The target was an allene oxide cyclase barrel-like domain-containing protein from Rhodobacterales, possibly represented here by a single domain. The site lay across several of its strands and their adjoining loops, and mixed nonpolar side chains with polar and charged ones.

Target sequence: MIDVRLTAVLLAVSSPVFAETVQTERVSYGMASNFFDPLSNNLIAYKTETKYDEFEQGEDDRLKLAAMHCFGSFVIVRGITSGGGNCTLTDVNGDRVLQAWRIDHVTLGKGYGTWSFIGGTGAHEGITGRGYFLNEETARSGIVKITTTGTVTWPE

Starting design, an 85-residue minibinder: SLEERLEEIIEEAKEEAGGDPNKAILLSFIEIGIALEDELNDDVEKIILAVVLKSFGDNAKFLVMDDAKFLGIDYEDVEEKAEEL

The predicted pose of the binder on its target:
């Protein structure tokens, strides 16, 4: 009597890896340490620094933040705002993203601008992205809220 | 009234600014934005710009003009409103 065991060879079918582009919207809260110096009503300097540590984000988001640290400077000259800075993003796994931002306008405790991703590490290597932000002073001293929208692309 | 609320906020901002009119203008915009967080619309924004222009005069002119442009508000309407107030 020969006991015939059927050995199934499972062929791993590798799917093509495609670039992934998602629409993103994130609300983040942080502590701001801002400084402004109005040399005149036509010549104003701003220095900004904000450490964000609370995020309204999706459970399944591929870029799920644990921290974001933003800093930079801008000027308002004869009512016209210009300047910007950078943010360093740290995801829940410790992988990082470098972001640039530019300010377009500041009024009524709000900052309006654009952001783009410069690059990333680990899971975010080759990441790109761009979009808009709205930064808002809140009634809680030093607490700011930033809403970011746009698109994010991973090359794989 | 909305004008009276705005004038009170501006007076507090002037005190915080320690007599620096440039700081007072910037603090006024911040404090008004915080206080009226959920009340902003085109009509309210025009009144805000008008009260700021009334309160600070030429010192606020460039900031108010640029804000009006950004918000899609005709600056001449802001000036007219400021004269009505």
């Amino acid at each position: 009597m020969i006991d015939v065991r059927l050995t199934a060879v499972l062929l791993a079918v590798s799917s093509p890896v495609f670039a992934e582009t998602v629409q993103t919207e994130r609300v983040s809260y942080g502590m701001a340490s801002n400084f402004f110096d109005p040399l005149s009503n036509n010549l104003i300097a701003y220095k900004t620094e904000t450490k964000y540590d609370e995020f309204e984000q999706g459970e399944d988001d591929r870029l799920k933040l644990a921290a974001m640290h933003c800093f930079g400077s801008f000027v308002i000259v004869r009512g016209i705002t210009s300047g910007g800075g950078n943010c360093t993003l740290t995801d829940v796994n410790g992988d990082r993203v470098l972001q640039a931002w530019r300010i377009d306008h500041v009024t009524l405790g709000k900052g309006y601008g654009t952001w783009s991703f410069i690059g990333g590490t680990g899971a975010h290597e080759g990441i790109t992205g761009r979009g808009y932000f709205l930064n808002e002073e809140t009634a809680r001293s030093g607490i700011v809220k930033i809403t970011t929208t746009g698109t994010v692309t991973w090359p794989e | 009234s909305l004008e009276e609320r705005l004038e009170e906020i501006i007076e507090e901002a002037k005190e915080e600014a320690g007599g620096d009119p440039n700081k007072a203008i910037l603090l006024s915009f911040i404090e008004i934005g915080i206080a009226l967080e959920d009340e902003l619309n085109d009509d309210v924004e025009k009144i805000i710009l008008a009260v700021v222009l009334k309160s600070f005069g030429d010192n606020a002119k460039f900031l108010v003009m640029d804000d009006a442009k950004f918000l899609g508000i005709d600056y001449e309407d802001v000036e007219e409103k400021a004269e009505e107030l």

At the start, the binder's helix 2 lay against target F36, P38 and I44 and reached the loops bearing L108 and T138. Its helix 4 ran past target N41, N42, R78, H105 and T107. All structures and binding outcomes here were computed, and none was observed in an experiment. Each candidate was made by changing the incumbent, the best binder design up to that point, and was compared with it.

The first change was I30K, in helix 2, where the isoleucine rested against target G109. The candidate was predicted to bind far worse, and the starting design stayed. No reliable pose emerged. A glycine offers little beyond backbone to lie against, and lysine may have put a charge where a nonpolar group fitted better.

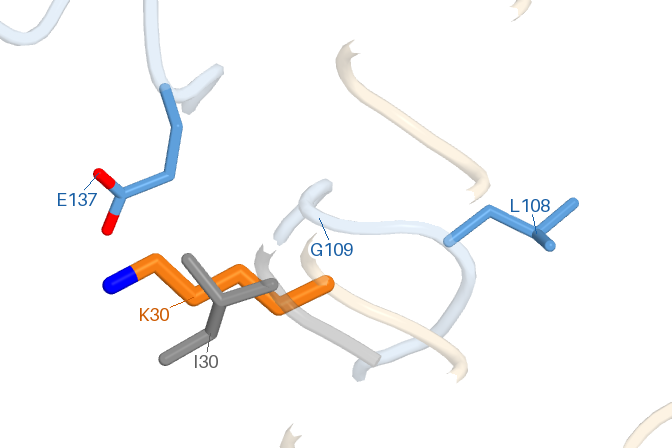
Binder change I30K near target L108, G109 and E137, with the old side chain in gray, the new one in orange and target residues in blue. Each close-up shows one of several predicted models, with close polar atoms joined by dashes; the text follows the consensus of the predictions, so the two can differ.

N22I+F29L altered two helix 2 positions. N22 touched target P38, S40 and N41, hydrogen-bonding to the N41 backbone, while F29 lay against target L108. This was a better predicted binder and became the incumbent. I22 gave up the hydrogen bond and S40 but reached target I44, and L29 only grazed target L108 and G109. Binder L26 lost target P38, and binder N59 lost its bond to target N41. Isoleucine plausibly suited the greasy P38 and I44 surface, though neither change could be credited alone.

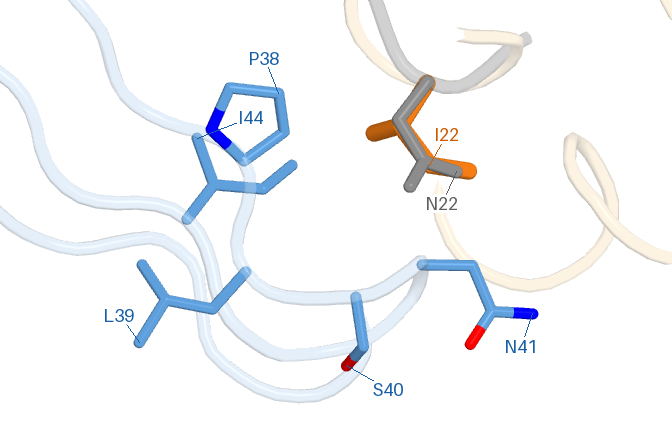
Binder change N22I with target P38, L39, S40, N41 and I44.

L26F enlarged a helix 2 leucine that contacted target F36 and I44. It was predicted to be harmful and was dropped. The ring kept both partners and added target I76, but binder L27 lost its contact with target F36. In this setting the extra bulk may have disturbed the neighboring fit.

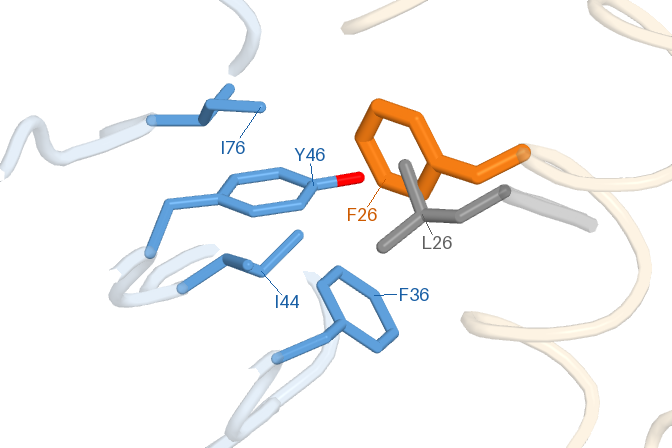
Binder change L26F among target F36, I44, Y46 and I76.

F70H, in helix 4, replaced a phenylalanine lying against target H105 and Y112. The candidate was predicted to bind better and took over as incumbent. H70 touched target H105 and T107. Binder D67 gained a hydrogen bond to the target L108 backbone, binder L71 met target T107, and binder N59 bonded to target N41. In exchange, binder D66 left target H105 and binder L27 left target F36. The smaller, polar ring probably let helix 4 settle against T107.

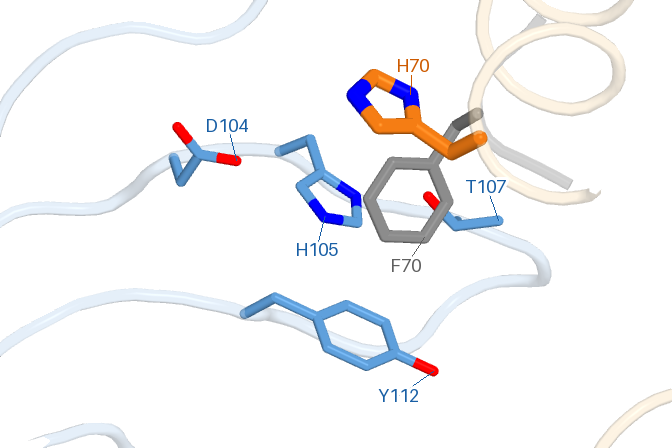
Binder change F70H beside target D104, H105, T107 and Y112.

D20E lengthened an acidic loop residue that touched target P38. The change was predicted to be harmless but no help, and it was not kept. E20 made the same contact, so the extra methylene apparently mattered little.

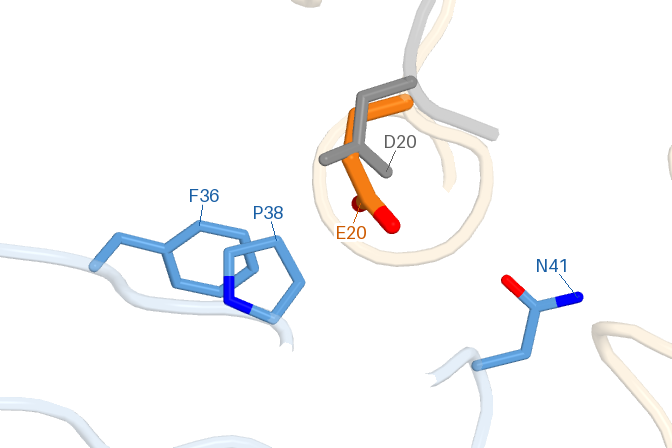
Binder change D20E near target F36, P38 and N41.

In helix 3, L49M replaced a leucine that only brushed target L108. Predicted binding was about the same, and the incumbent stood. Methionine made equally faint contact, as might be expected of a similar nonpolar residue at the fringe. The hydrogen bond to target N41 passed from binder N59 to the backbone of binder D58.

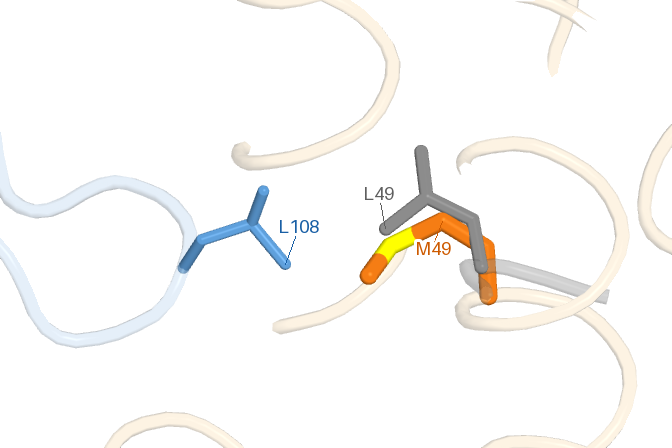
Binder change L49M next to target L108.

F62I+D67Q changed two helix 4 residues. F62 lay against target N42 and R78, while D67 touched target T107 and hydrogen-bonded to the L108 backbone. The result was a far poorer predicted binder and was discarded. Q67 kept those contacts and added a bond to the target V106 backbone, but I62 lost R78 and scarcely reached N42. Removal of the ring was the likelier cause, although the pair was not separated.

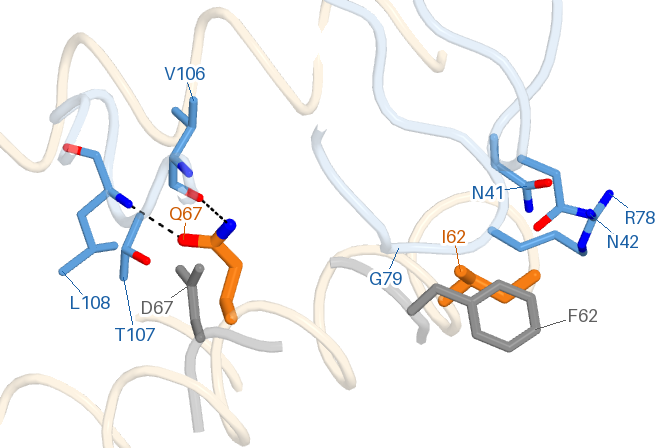
Binder changes F62I+D67Q with target N41, N42, R78, G79, V106, T107 and L108.

D66L+H70Q also fell in helix 4, where D66 sat against target G79 and H70 against target H105 and T107. Together they were predicted to be very harmful, and both were dropped. The candidate could not be placed on the target with confidence. Either the lost acid or the lost ring could have been responsible.

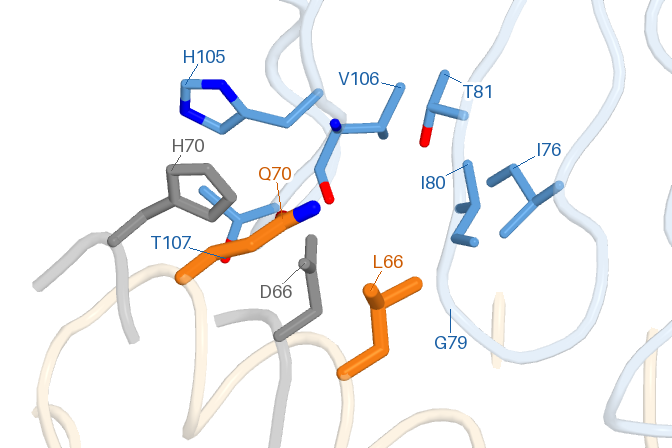
Binder changes D66L+H70Q with target I76, G79, I80, T81, H105, V106 and T107.

D20I+G33L put nonpolar side chains at the loop aspartate touching target P38 and at a helix 2 glycine with no consistent target contact. This candidate was predicted to bind far worse and was set aside. Its pose was uncertain, leaving no contacts to explain the result. Leucine may have lacked room at the glycine position, or the loop may have needed its acid.

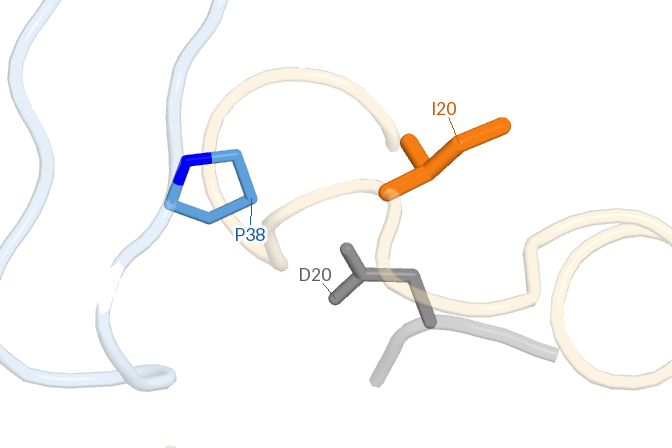
Binder change D20I beside target P38.

F62R altered only the ring that rested on target N42 and R78. It gave a much poorer predicted binder, so F62 stayed. No dependable binding arrangement was found. Arginine removed the aromatic face and would have brought a positive charge close to target R78, and either could have been costly.

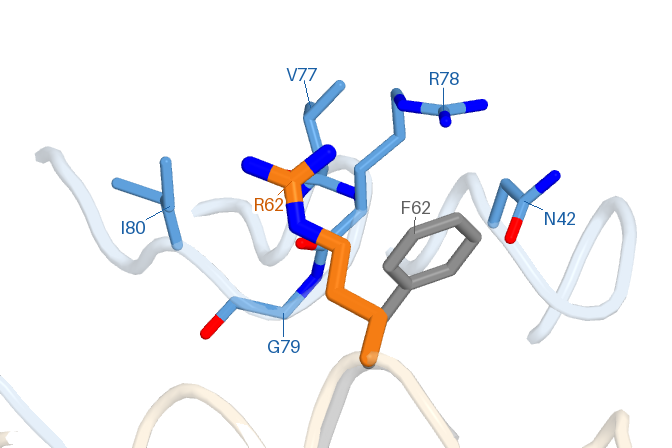
Binder change F62R, overlaid on the incumbent's pose, with target N42, V77, R78, G79 and I80.

L29I+L71E replaced two leucines. L29, in helix 2, by now contacted target L108, and L71, in helix 4, contacted target T107 and L108. The pair was predicted to be severely harmful and was not carried forward. The binder's position became uncertain. A charge beside the nonpolar L108 seemed a poor match, but isoleucine's branching close to the backbone might also have upset helix 2.

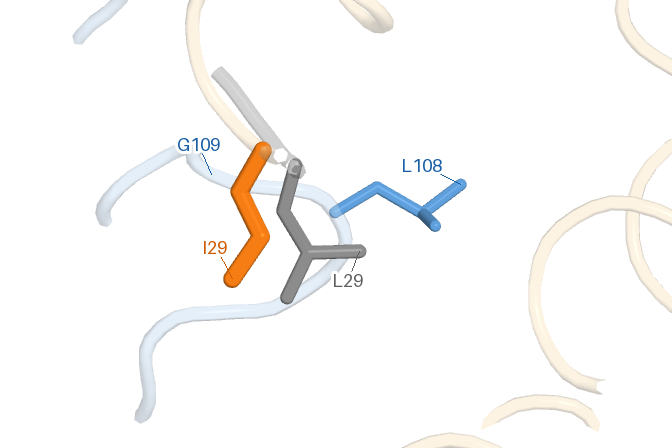
Binder change L29I, overlaid on the incumbent's pose, near target L108 and G109.

I30M+H70F changed the isoleucine touching target G109 and E137 and restored phenylalanine in place of the histidine touching target H105 and T107. The candidate was predicted to bind worse, and the incumbent remained. M30 kept the same partners, while F70 returned to target H105 and Y112. Binder K23, L27 and I48 gained contacts, but those that F70H had brought to binder N59, D67 and L71 disappeared. This reversal pointed toward position 70, without clearing I30M.

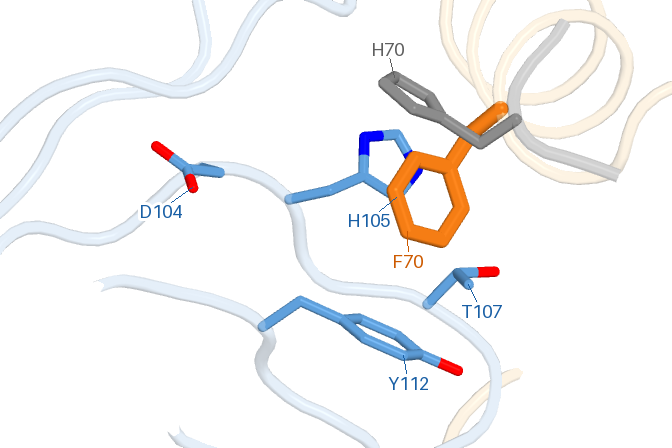
Binder change H70F with target D104, H105, T107 and Y112.

H70R put a long, charged side chain in place of the same histidine against target H105 and T107. This was a far poorer predicted binder and was rejected. R70 retained H105 but not T107. Elsewhere, binder L26 reached target I76, and the bond to target N41 moved from binder N59 to D58. Like phenylalanine, arginine seemed unable to sit as the compact histidine did.

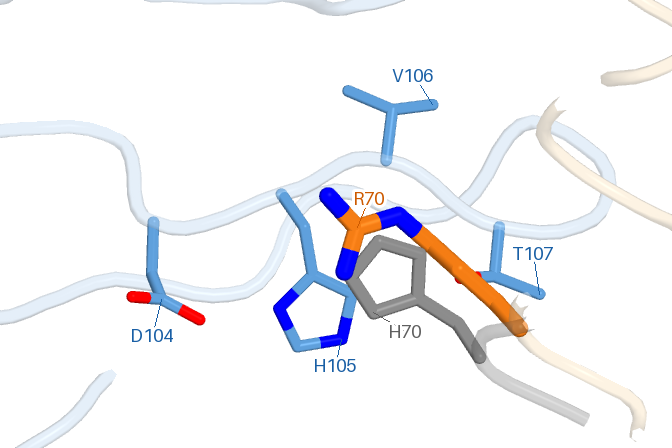
Binder change H70R with target D104, H105, V106 and T107.

L63A trimmed a helix 4 leucine that made only glancing contact with target I76 and G79. The change was predicted to be very harmful, so the leucine was retained. No trustworthy pose remained. Such faint contacts did not explain the loss, though the leucine may have filled space or supported the binder's own helices.

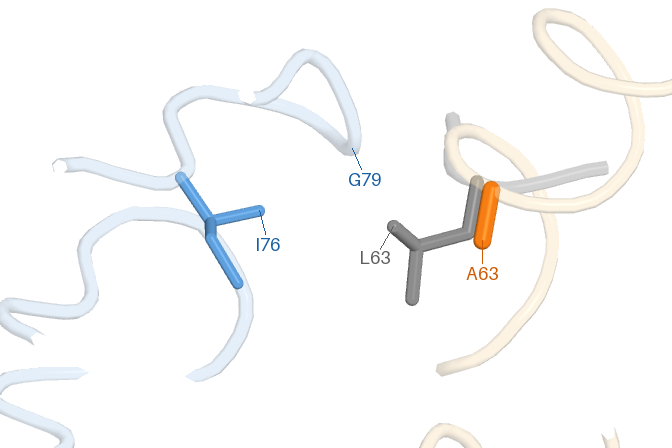
Binder change L63A near target I76 and G79.

L63Y+L71K enlarged that same leucine, near target I76 and G79, and put a positive charge at the leucine touching target T107 and L108. The candidate was predicted to bind far worse and was not kept. It too lacked a well-defined pose. Tyrosine may have been too bulky, or lysine unwelcome beside L108. Both charged replacements of binder L71 had now fared badly, but neither had been tried alone.

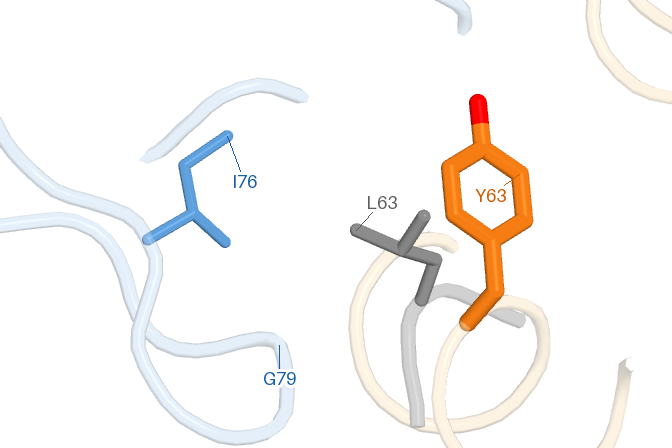
Binder change L63Y, overlaid on the incumbent's pose, near target I76 and G79.

I25V+L26F altered adjacent helix 2 residues. I25 had no persistent target contact, and L26 touched target F36 and I44. This was a better predicted binder and became the incumbent. V25 also stayed clear of the target, while F26 now lay against target F36, Y46 and V106. Binder I22 gained target S40, binder F62 gained target N41, and the bond to N41 shifted from binder N59 to D58. L26F had been predicted to be harmful earlier, so its surroundings seemed to matter. The smaller valine may have let the ring seat differently, but F70H had also arrived in between.

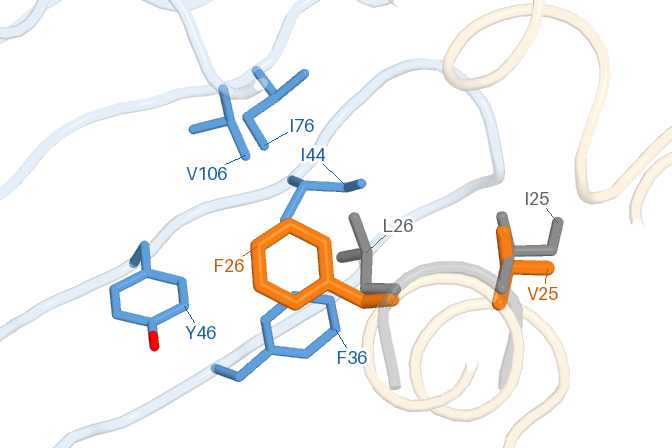
Binder changes I25V+L26F with target F36, I44, Y46, I76 and V106.

F62D placed an acid at the ring that now touched target N41, N42 and R78. The candidate was predicted to bind much worse, and the incumbent held. D62 kept only R78, while binder I22 lost target S40 and binder L63 lost target I76. An opposite charge near R78 did not make up for the ring. Since arginine had also fared badly here, as had isoleucine in a pair, the broad aromatic face probably mattered more than charge.

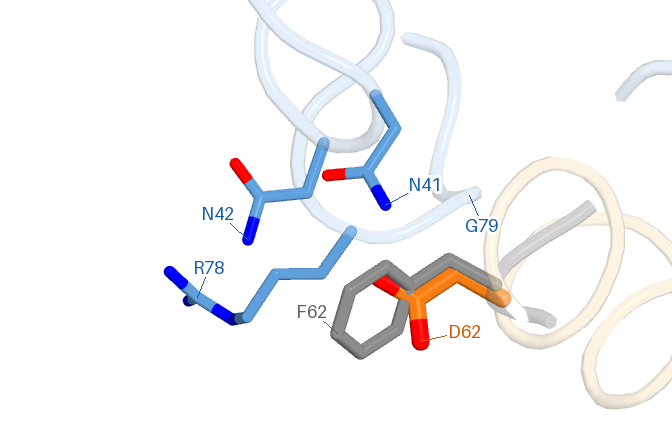
Binder change F62D with target N41, N42, R78 and G79.

The best design overall carried N22I+I25V+L26F+F29L+F70H. It was predicted to bind far better than the starting design, and its interface was modelled with confidence.

Final sequence: SLEERLEEIIEEAKEEAGGDPIKAVFLSLIEIGIALEDELNDDVEKIILAVVLKSFGDNAKFLVMDDAKHLGIDYEDVEEKAEEL

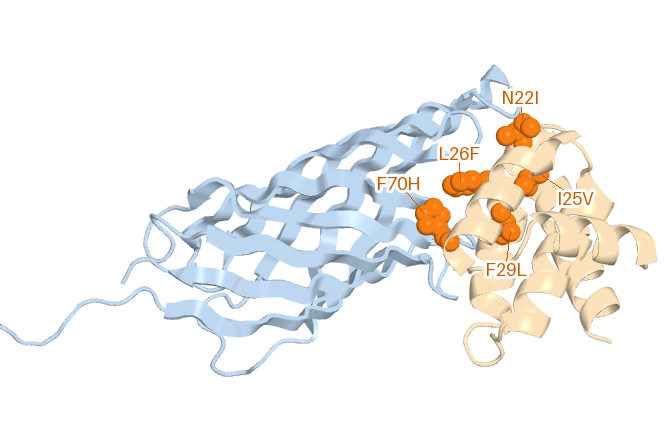
The whole final complex, with the target in pale blue, the binder in pale orange and the side chains that differ from the start as orange spheres.

The predictions favored a largely nonpolar helix 2. Binder I22 covered target P38 and I44, F26 met target F36, Y46 and V106, and L29 met target L108, although each arrived in a paired change and F26 was favored only in the design that also had V25 and H70. Binder I30 suited target G109 and E137, and the unvaried I34 covered target E137 to A139.

On helix 4, the predictions favored an aromatic ring at binder position 62 against target N41, N42 and R78, leucine at 63 near target I76, and a compact, polar histidine at 70 against target H105 and T107. Binder D67 hydrogen-bonded to the target L108 backbone and L71 lay alongside, though neither was changed alone. The predictions argued against lysine at binder position 30, either charge at 62, alanine at 63, and arginine or phenylalanine at 70. More tentatively, they argued against a charge at 71 or bulk at 33, while conservative changes at 20 and 49 made little predicted difference.